# Side-chain preferences of a nanobody against a Novosphingobium Rap1a domain protein

The site on this Rap1a immunity protein domain-containing protein from Novosphingobium poses a mixed chemical problem. Its helices and adjoining loop place aliphatic and aromatic side chains close to charged ones, so a binder has to cover nonpolar surface without burying unpaired charges.

Target sequence: MIVPVLAAALALTGLPKADEDDLRCLAYLSVATGKVQGDQRRKAEAGALYYLGRIESRSPQLDIGAQLEAILHAPGYGPETYQEDKARCHIQMDPLAARFEQWRGRYEGGK

Starting nanobody (VHH, 118 residues): ELQLVESGGGLVQAGGSLTVSCAASGFTYDSPIMHWSRQAPGKERELVATIIGDRFIEYADTVKGRFTISRDNAKNTLYLQMNSLKPEDTAMYYCARVRDIFGAEFYWGQGTQVTVSG

Here is the predicted structure of the unmutated complex.
Amino acid sequence: MIVPVLAAALALTGLPKADEDDLRCLAYLSVATGKVQGDQRRKAEAGALYYLGRIESRSPQLDIGAQLEAILHAPGYGPETYQEDKARCHIQMDPLAARFEQWRGRYEGGK
Amino acid sequence: ELQLVESGGGLVQAGGSLTVSCAASGFTYDSPIMHWSRQAPGKERELVATIIGDRFIEYADTVKGRFTISRDNAKNTLYLQMNSLKPEDTAMYYCARVRDIFGAEFYWGQGTQVTVSG
Repeated sequence: MIVPVLAAALALTGLPKADEDDLRCLAYLSVATGKVQGDQRRKAEAGALYYLGRIESRSPQLDIGAQLEAILHAPGYGPETYQEDKARCHIQMDPLAARFEQWRGRYEGGK
Repeated sequence: ELQLVESGGGLVQAGGSLTVSCAASGFTYDSPIMHWSRQAPGKERELVATIIGDRFIEYADTVKGRFTISRDNAKNTLYLQMNSLKPEDTAMYYCARVRDIFGAEFYWGQGTQVTVSG
């Protein structure tokens, strides 16, 4: 018997997968922002704005706050879920961050 | 009036135990992210323990195995049980809970002083 933890944990079954995936990244980053300081906190906040923008562009009427609350309070939300979301979200974010740093390096001395 | 009030700090001998608590008032919803931080004189504030929901708990390596974070949702109170205290644990201890589920801002308390002698 398989009981999907995600189905029990999410009131998102009617949302497009892209919204569901981006909401889980935003939840990951909401937790991460509270755990880091300085430059790492600023990077986490920038990542959160990236996902917020994606969701609002696609689904401007979505109550993002209510969705995040549901994810973070779900009985199945824990260390495994957090690490899975972290890994998946950084596949998207890390190339963006790298391009941004390459762009900045061009202006900071032609490196 | 949204308030977080830490209490239970004091002077304790090395090897001793202490529980600090954080009572919240004026909050109308259950914050999913709460944590304890501490700041020693001349140092940056350091995250000590985080609880997400009821069961997702993480600790700083420096306190793992000695400190226990817990919450009592009925009393709207966050706890930090500190065992095997060391002089290095001397700090002002602050609780925080997320103001915005997005995680951009936190409500903070005024802190409670823990001093470990010996």

All structures and binding effects described here come from computation, and none is an experimental measurement. Numbering is sequential along each chain and follows no antibody scheme. Target residues are labelled as such, and all others belong to the binder. Each candidate is built on and compared with the template, the best design so far.

## The CDR2 edge at position 58

The S31N+E58W variant is predicted to be a far worse binder than the starting template. In the template, E58 of CDR2 forms a salt bridge with target K35, while S31 of CDR1 only grazes target H73. The candidate cannot be placed reliably on the target. Tryptophan cannot supply the negative charge, which is a plausible cause, although S31N may contribute.

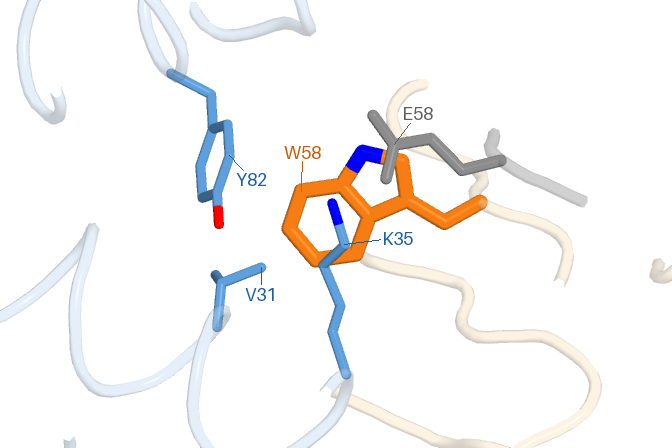
E58W near target V31, K35 and Y82, with the old side chain in gray, the new one in orange and target residues in blue. In every panel, a dashed line is a polar contact in that particular model; only those that persist from model to model count as bonds in the text.

With E58D+A104V, the binder is expected to hold the target less strongly. Aspartate keeps the charge that pairs with target K35 but has a shorter reach. Valine adds bulk in CDR3, where A104 lightly touches target R41 and E45. No dependable bound structure emerges to separate these effects.

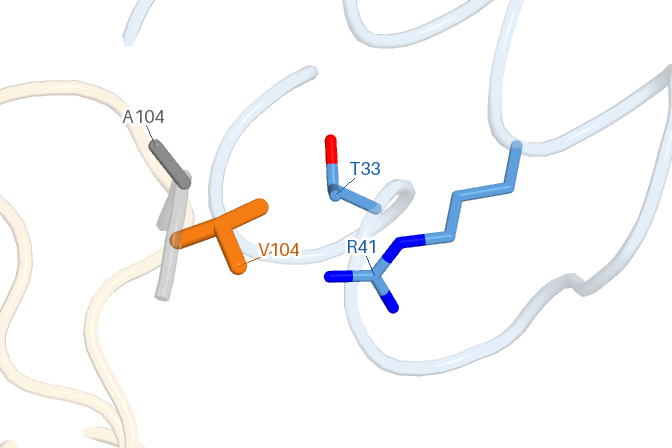
A104V near target T33 and R41, with the candidate superimposed on the template's pose.

## CDR3 and the target's helical leucines

Relative to the template, the binder carrying P32L+F102W+G103Q+F106W shows a large loss of predicted affinity. Beforehand, P32 rests on target L72, and F102 on target L26, A48 and L52. G103 skims the surface, and F106 has no persistent partner. Every change enlarges a side chain, so crowding is a reasonable inference, but the candidate's binding geometry is uncertain.

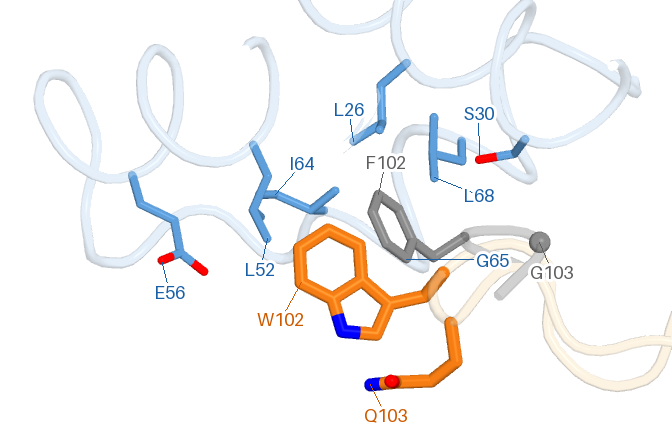
F102W and G103Q among target residues including L26, S30, L52 and L68.

The I101F+F102I variant looks like a better binder in the model and becomes the template. F101 keeps the contact with target L68 but lacks the backbone hydrogen bond from I101 to target S30. I102 retains target L52 while giving up target L26 and A48, and A104 gains packing against target T33. Exchanging the ring and the branched chain may seat the loop better, though the contacts alone do not explain the gain.

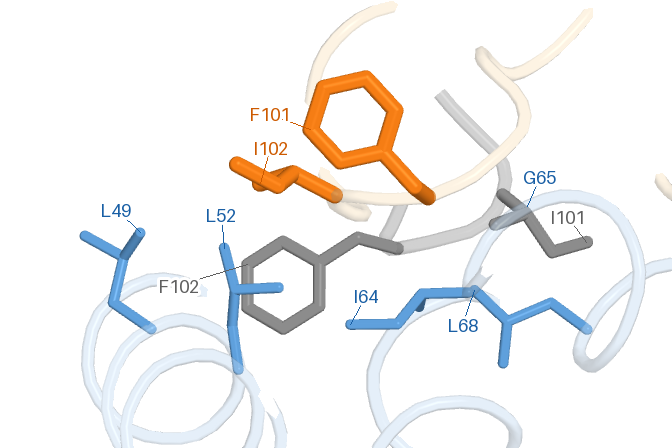
I101F and F102I near target L49, L52, I64 and L68, with the previous binder superimposed on the new pose.

## Nonpolar contacts across the three loops

Changing the template by P32S+F101T is predicted to make it bind far less strongly. P32 lies against target L72 and H73, and F101 against target L68. With small hydroxyl-bearing residues at both positions, the model finds no convincing complex. Lost packing or a more flexible CDR1 without its proline could be responsible.

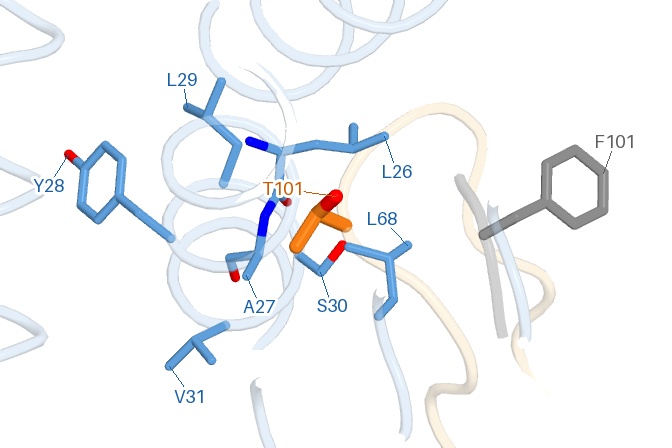
F101T near target L26, S30, V31 and L68, overlaid on the template's pose.

Compared with the template, Y29R+F56K shows a steep drop in computed affinity. Y29 of CDR1 has no stable contact in the template, whereas F56 of CDR2 covers target Y77, G78, P79 and Y82. The new contacts are unresolved, but a charged, flexible lysine is probably a poor match for this patch of tyrosine and proline rings.

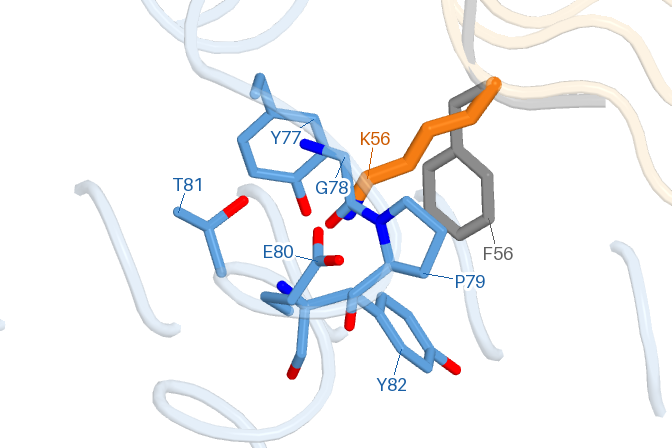
F56K beside target Y77, G78, P79 and Y82, overlaid on the template's pose.

The I33F+A104D variant is modelled as a much poorer binder, with no well-defined position on the target. In the template, I33 of CDR1 fits against target S30, V31 and L72, while A104 touches target T33 and makes a backbone hydrogen bond to target R41. Phenylalanine may be too large for the first site, and aspartate may be costly to desolvate at the second.

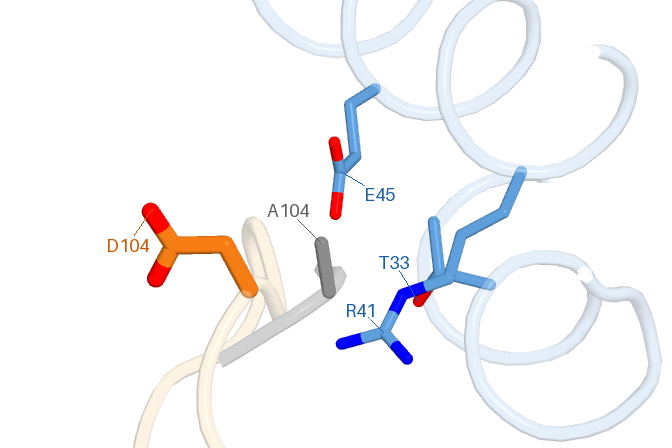
A104D with target T33, R41 and E45.

## The CDR2 face and its neighbours

If the binder takes T50Y+I52V+F56L+G103F, it is expected to bind more strongly, and all four changes enter the template. Where T50 has no steady partner, Y50 hydrogen-bonds to the backbone of target V31 and lies against target V31, G34 and K35. V52 preserves the contacts with target V31, L72 and Y77. L56 keeps target G78, P79 and Y82 but releases target Y77. F103 turns a marginal contact into packing on target E45 and a backbone hydrogen bond to target R41.

Elsewhere, I33 leaves target S30, while R55 gains a salt bridge to target E80, a hydrogen bond to the backbone of target G76 and contact with target G78. The broader interface probably explains the gain, which cannot be assigned to any one change.

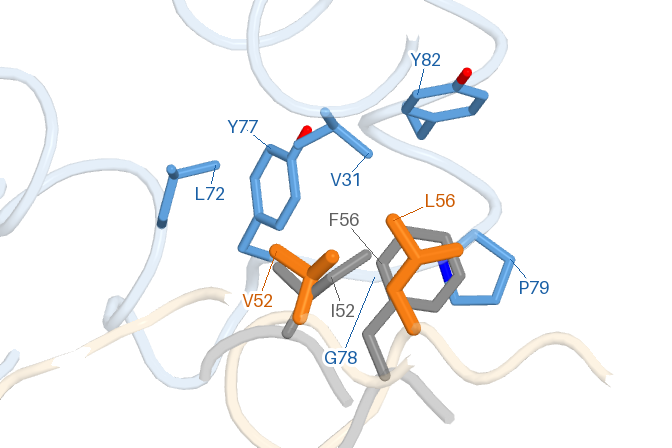
F56L and I52V with target V31, L72, Y77, P79 and Y82.

Against this template, the binder carrying Y50V+R55D shows a large predicted loss of affinity. Valine lacks the reach and the hydroxyl that Y50 presents to target V31. Aspartate puts a negative charge where R55 pairs with target E80, so attraction may become repulsion. Both explanations are inferences, since the candidate has no trustworthy bound structure.

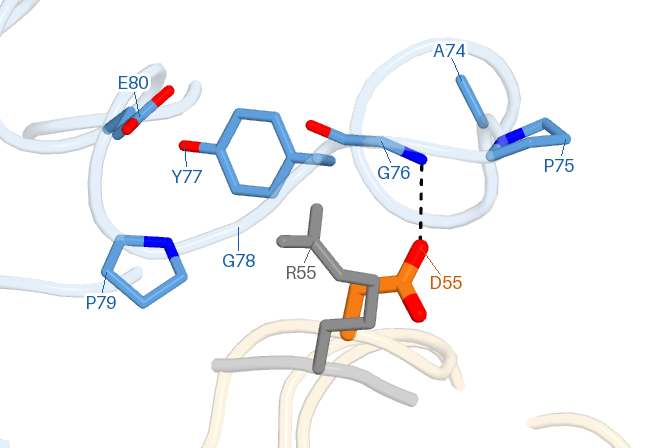
R55D beside the target segment from A74 to E80.

The R55K+L56I variant also looks far worse than the template in the prediction. K55 stays on target G78 and hydrogen-bonds to the backbone of target P75 and Y77 instead of target G76, but the salt bridge to target E80 is gone. I56 only brushes target P79, and neighbouring I57 takes up contact with target G78 and P79. Charge and hydrophobicity are conserved, which suggests that side-chain shape matters here.

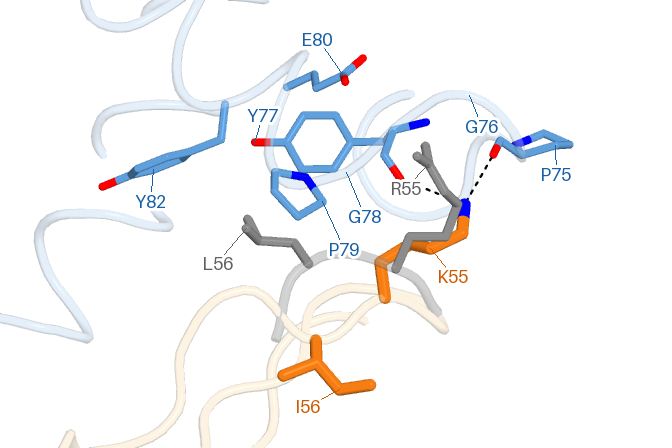
R55K and L56I with target P75, G76, Y77, G78, P79, E80 and Y82.

With P32H+V52L+E58Q+F106T, the nanobody is expected to bind much less strongly. In the template, P32 and V52 both meet target L72, E58 pairs with target K35, and F106 lies on target G34. Larger residues may crowd the first site, glutamine removes the charge, and threonine offers less surface than a ring. The candidate's placement is too uncertain to distinguish among these causes.

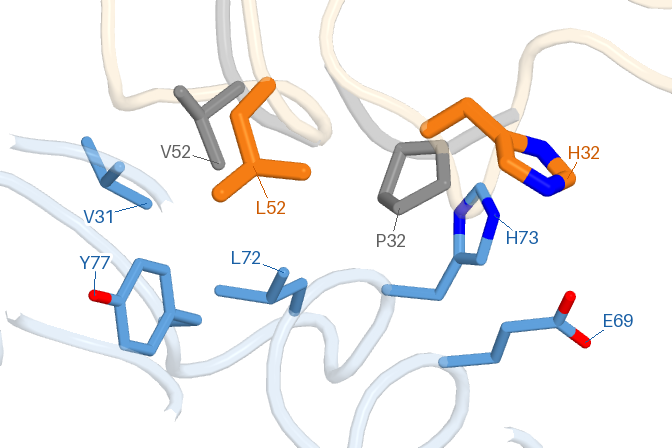
V52L and P32H near target V31, L72, H73 and Y77, overlaid on the template's pose.

## The CDR1 rim

The binder carrying D30I+S31I shows lower modelled affinity than the template. I30 keeps the backbone hydrogen bond that D30 makes to target H73 and adds packing there. I31, like serine, hardly reaches that histidine, and V52 loses contact with target Y77. The added nonpolar surface may stay too exposed at this rim to be useful.

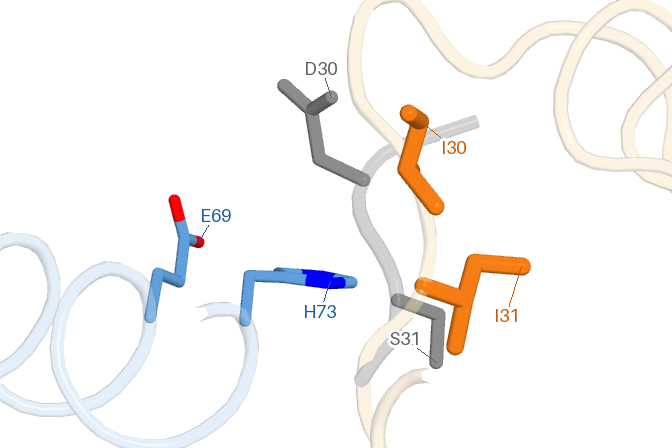
D30I and S31I near target E69 and H73.

## The CDR3 tip and surrounding positions

The F101K+E105Y variant is predicted to be a better binder, and both changes are carried forward. In the outgoing template, F101 contacts target L68, E69 and L72 and has a backbone hydrogen bond to target S30. K101 makes no lasting contact, but I102 takes over both the hydrogen bond and the packing on target L68. Y105, like E105, only skims target R41, and it also grazes target E45. CDR3 appears to reseat around I102, as the new side chains' own contacts do not account for the gain.

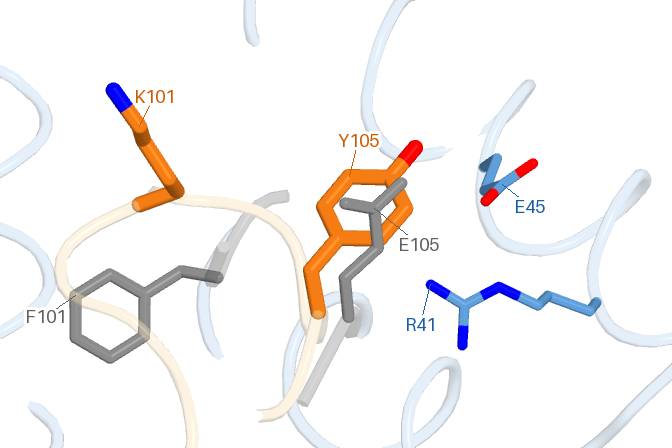
F101K and E105Y with target R41 and E45, the previous binder superimposed on the new pose.

If the template is changed by I102Q+F103T, its computed binding becomes far weaker. I102 now sits against target L26, I64 and L68, and F103 against target A48 and L49. No reliable complex is obtained with the polar replacements, which are probably ill suited to this aliphatic surface.

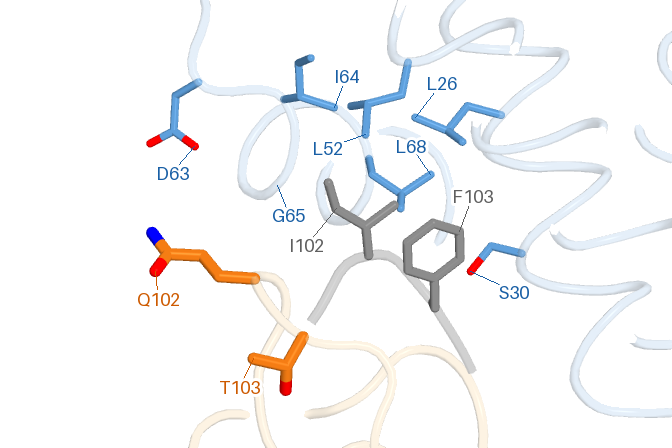
I102Q and F103T near target L26, L52, I64 and L68, overlaid on the template's pose.

Relative to the template, V52L+R55N+F103N+F106H shows a large fall in predicted affinity and no settled binding mode. Asparagine can reproduce neither the salt bridge from R55 to target E80 nor the nonpolar cover that F103 gives target A48 and L49. The packing of V52 around target V31 and of F106 on target G34 may also suffer.

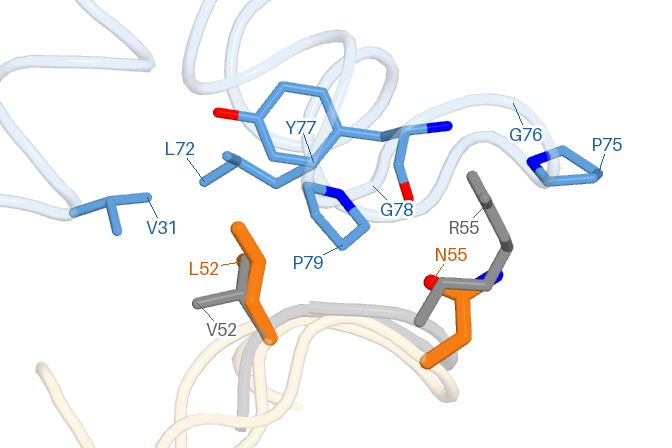
R55N and V52L near target V31, L72, G76 and Y77, overlaid on the template's pose.

The S31N+D100H variant looks like a far worse binder in the model. N31 remains marginal at target H73, and H100 loses the faint contact of D100 with target E69. K101 gains a salt bridge to target E69, while A104 trades packing on target T33 for a backbone hydrogen bond. These modest shifts do not explain so large a loss.

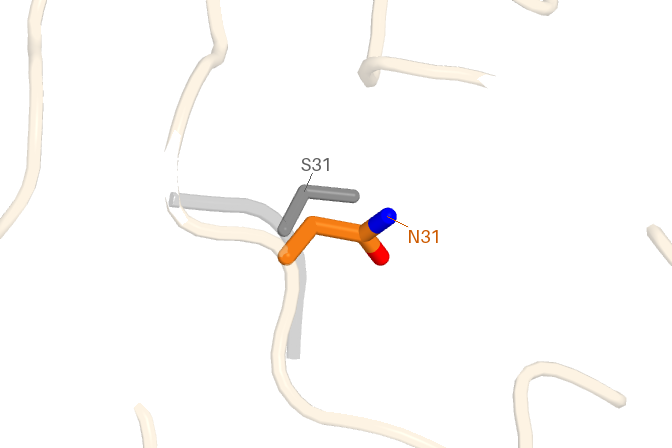
S31N, with no target residue near enough to be drawn.

Given I102F+F106H, the binder is expected to bind much more weakly. Unlike I102, F102 holds neither the packing on target L26, I64 and L68 nor the hydrogen bond to target S30. H106 scarcely reaches target G34, on which F106 rests, and A104 no longer packs against target T33. Phenylalanine at 102 does make contacts in the starting design, so its fit probably depends on the surrounding loop.

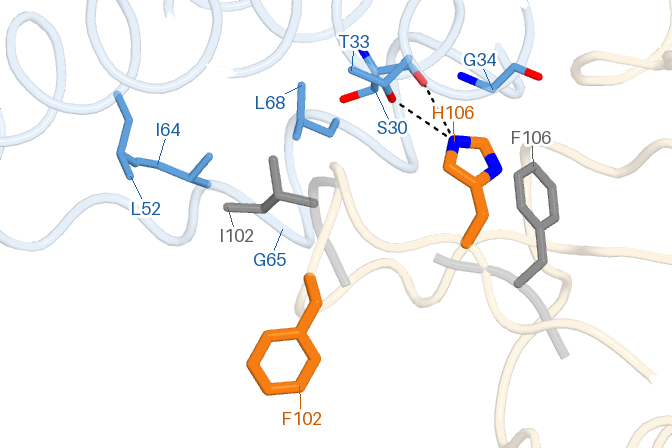
I102F and F106H with target S30, T33, G34, I64 and L68.

Compared with the template, the binder carrying E58D+I102S shows a predicted loss of affinity. D58 no longer pairs with target K35, and S102 lets go of target S30 and the aliphatic patch. Y50 moves its hydrogen bond from target V31 to target K35 and leaves target G34. F103 shifts from target L49 to target L68, and K101 pairs with target D63. These rearrangements seem to compensate only partly for the shorter side chains.

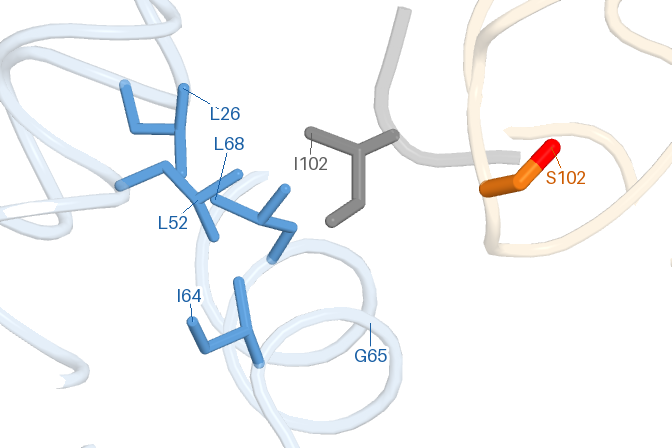
I102S with target L26, L52, I64, G65 and L68.

## The interface as a whole

The best design overall is the template established by F101K+E105Y, and it is predicted to bind far better than the start. Its net changes are T50Y+I52V+F56L+I101K+F102I+G103F+E105Y.

Final sequence: ELQLVESGGGLVQAGGSLTVSCAASGFTYDSPIMHWSRQAPGKERELVAYIVGDRLIEYADTVKGRFTISRDNAKNTLYLQMNSLKPEDTAMYYCARVRDKIFAYFYWGQGTQVTVSG

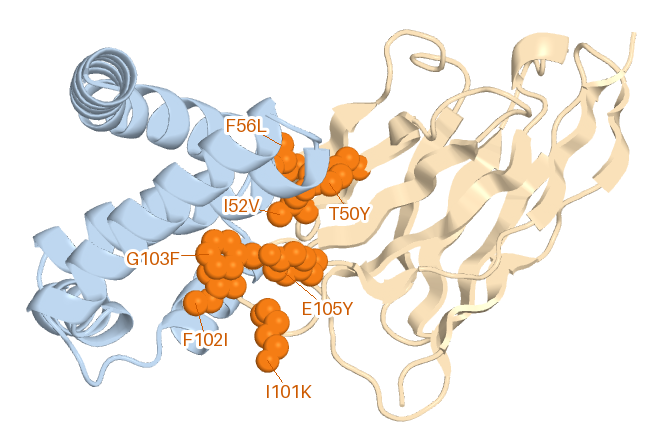
The final complex, with the target in pale blue, the binder in pale orange and side chains that differ from the start as orange spheres.

Every candidate combines changes, so preferences at single positions are inferences. In CDR3, the predictions favor nonpolar cover for the target's helices: isoleucine at 102 against target L26, I64 and L68, and phenylalanine at 103 against target A48 and L49. A small A104 sits at target T33, and an aromatic F106 over target G34. Position 101 need not touch the target once I102 fills its role.

In CDR2, they favor tyrosine at 50 for both packing and hydrogen bonding, a compact branched residue at 52, and leucine at 56 on target P79 and Y82. Long, complementary charges flank this surface, with R55 pairing with target E80 and E58 with target K35. In CDR1, they favor keeping P32 and I33 against target L72.

The predictions disfavor candidates that put polar residues at 102 or 103, add bulk at 32 or 33, make the rim at 30 and 31 hydrophobic, or shorten, neutralize or reverse the salt-bridging side chains. Even conservative replacements at 55 and 56 fare poorly together, so the preferred side chains match this site in reach and shape as well as in chemical class.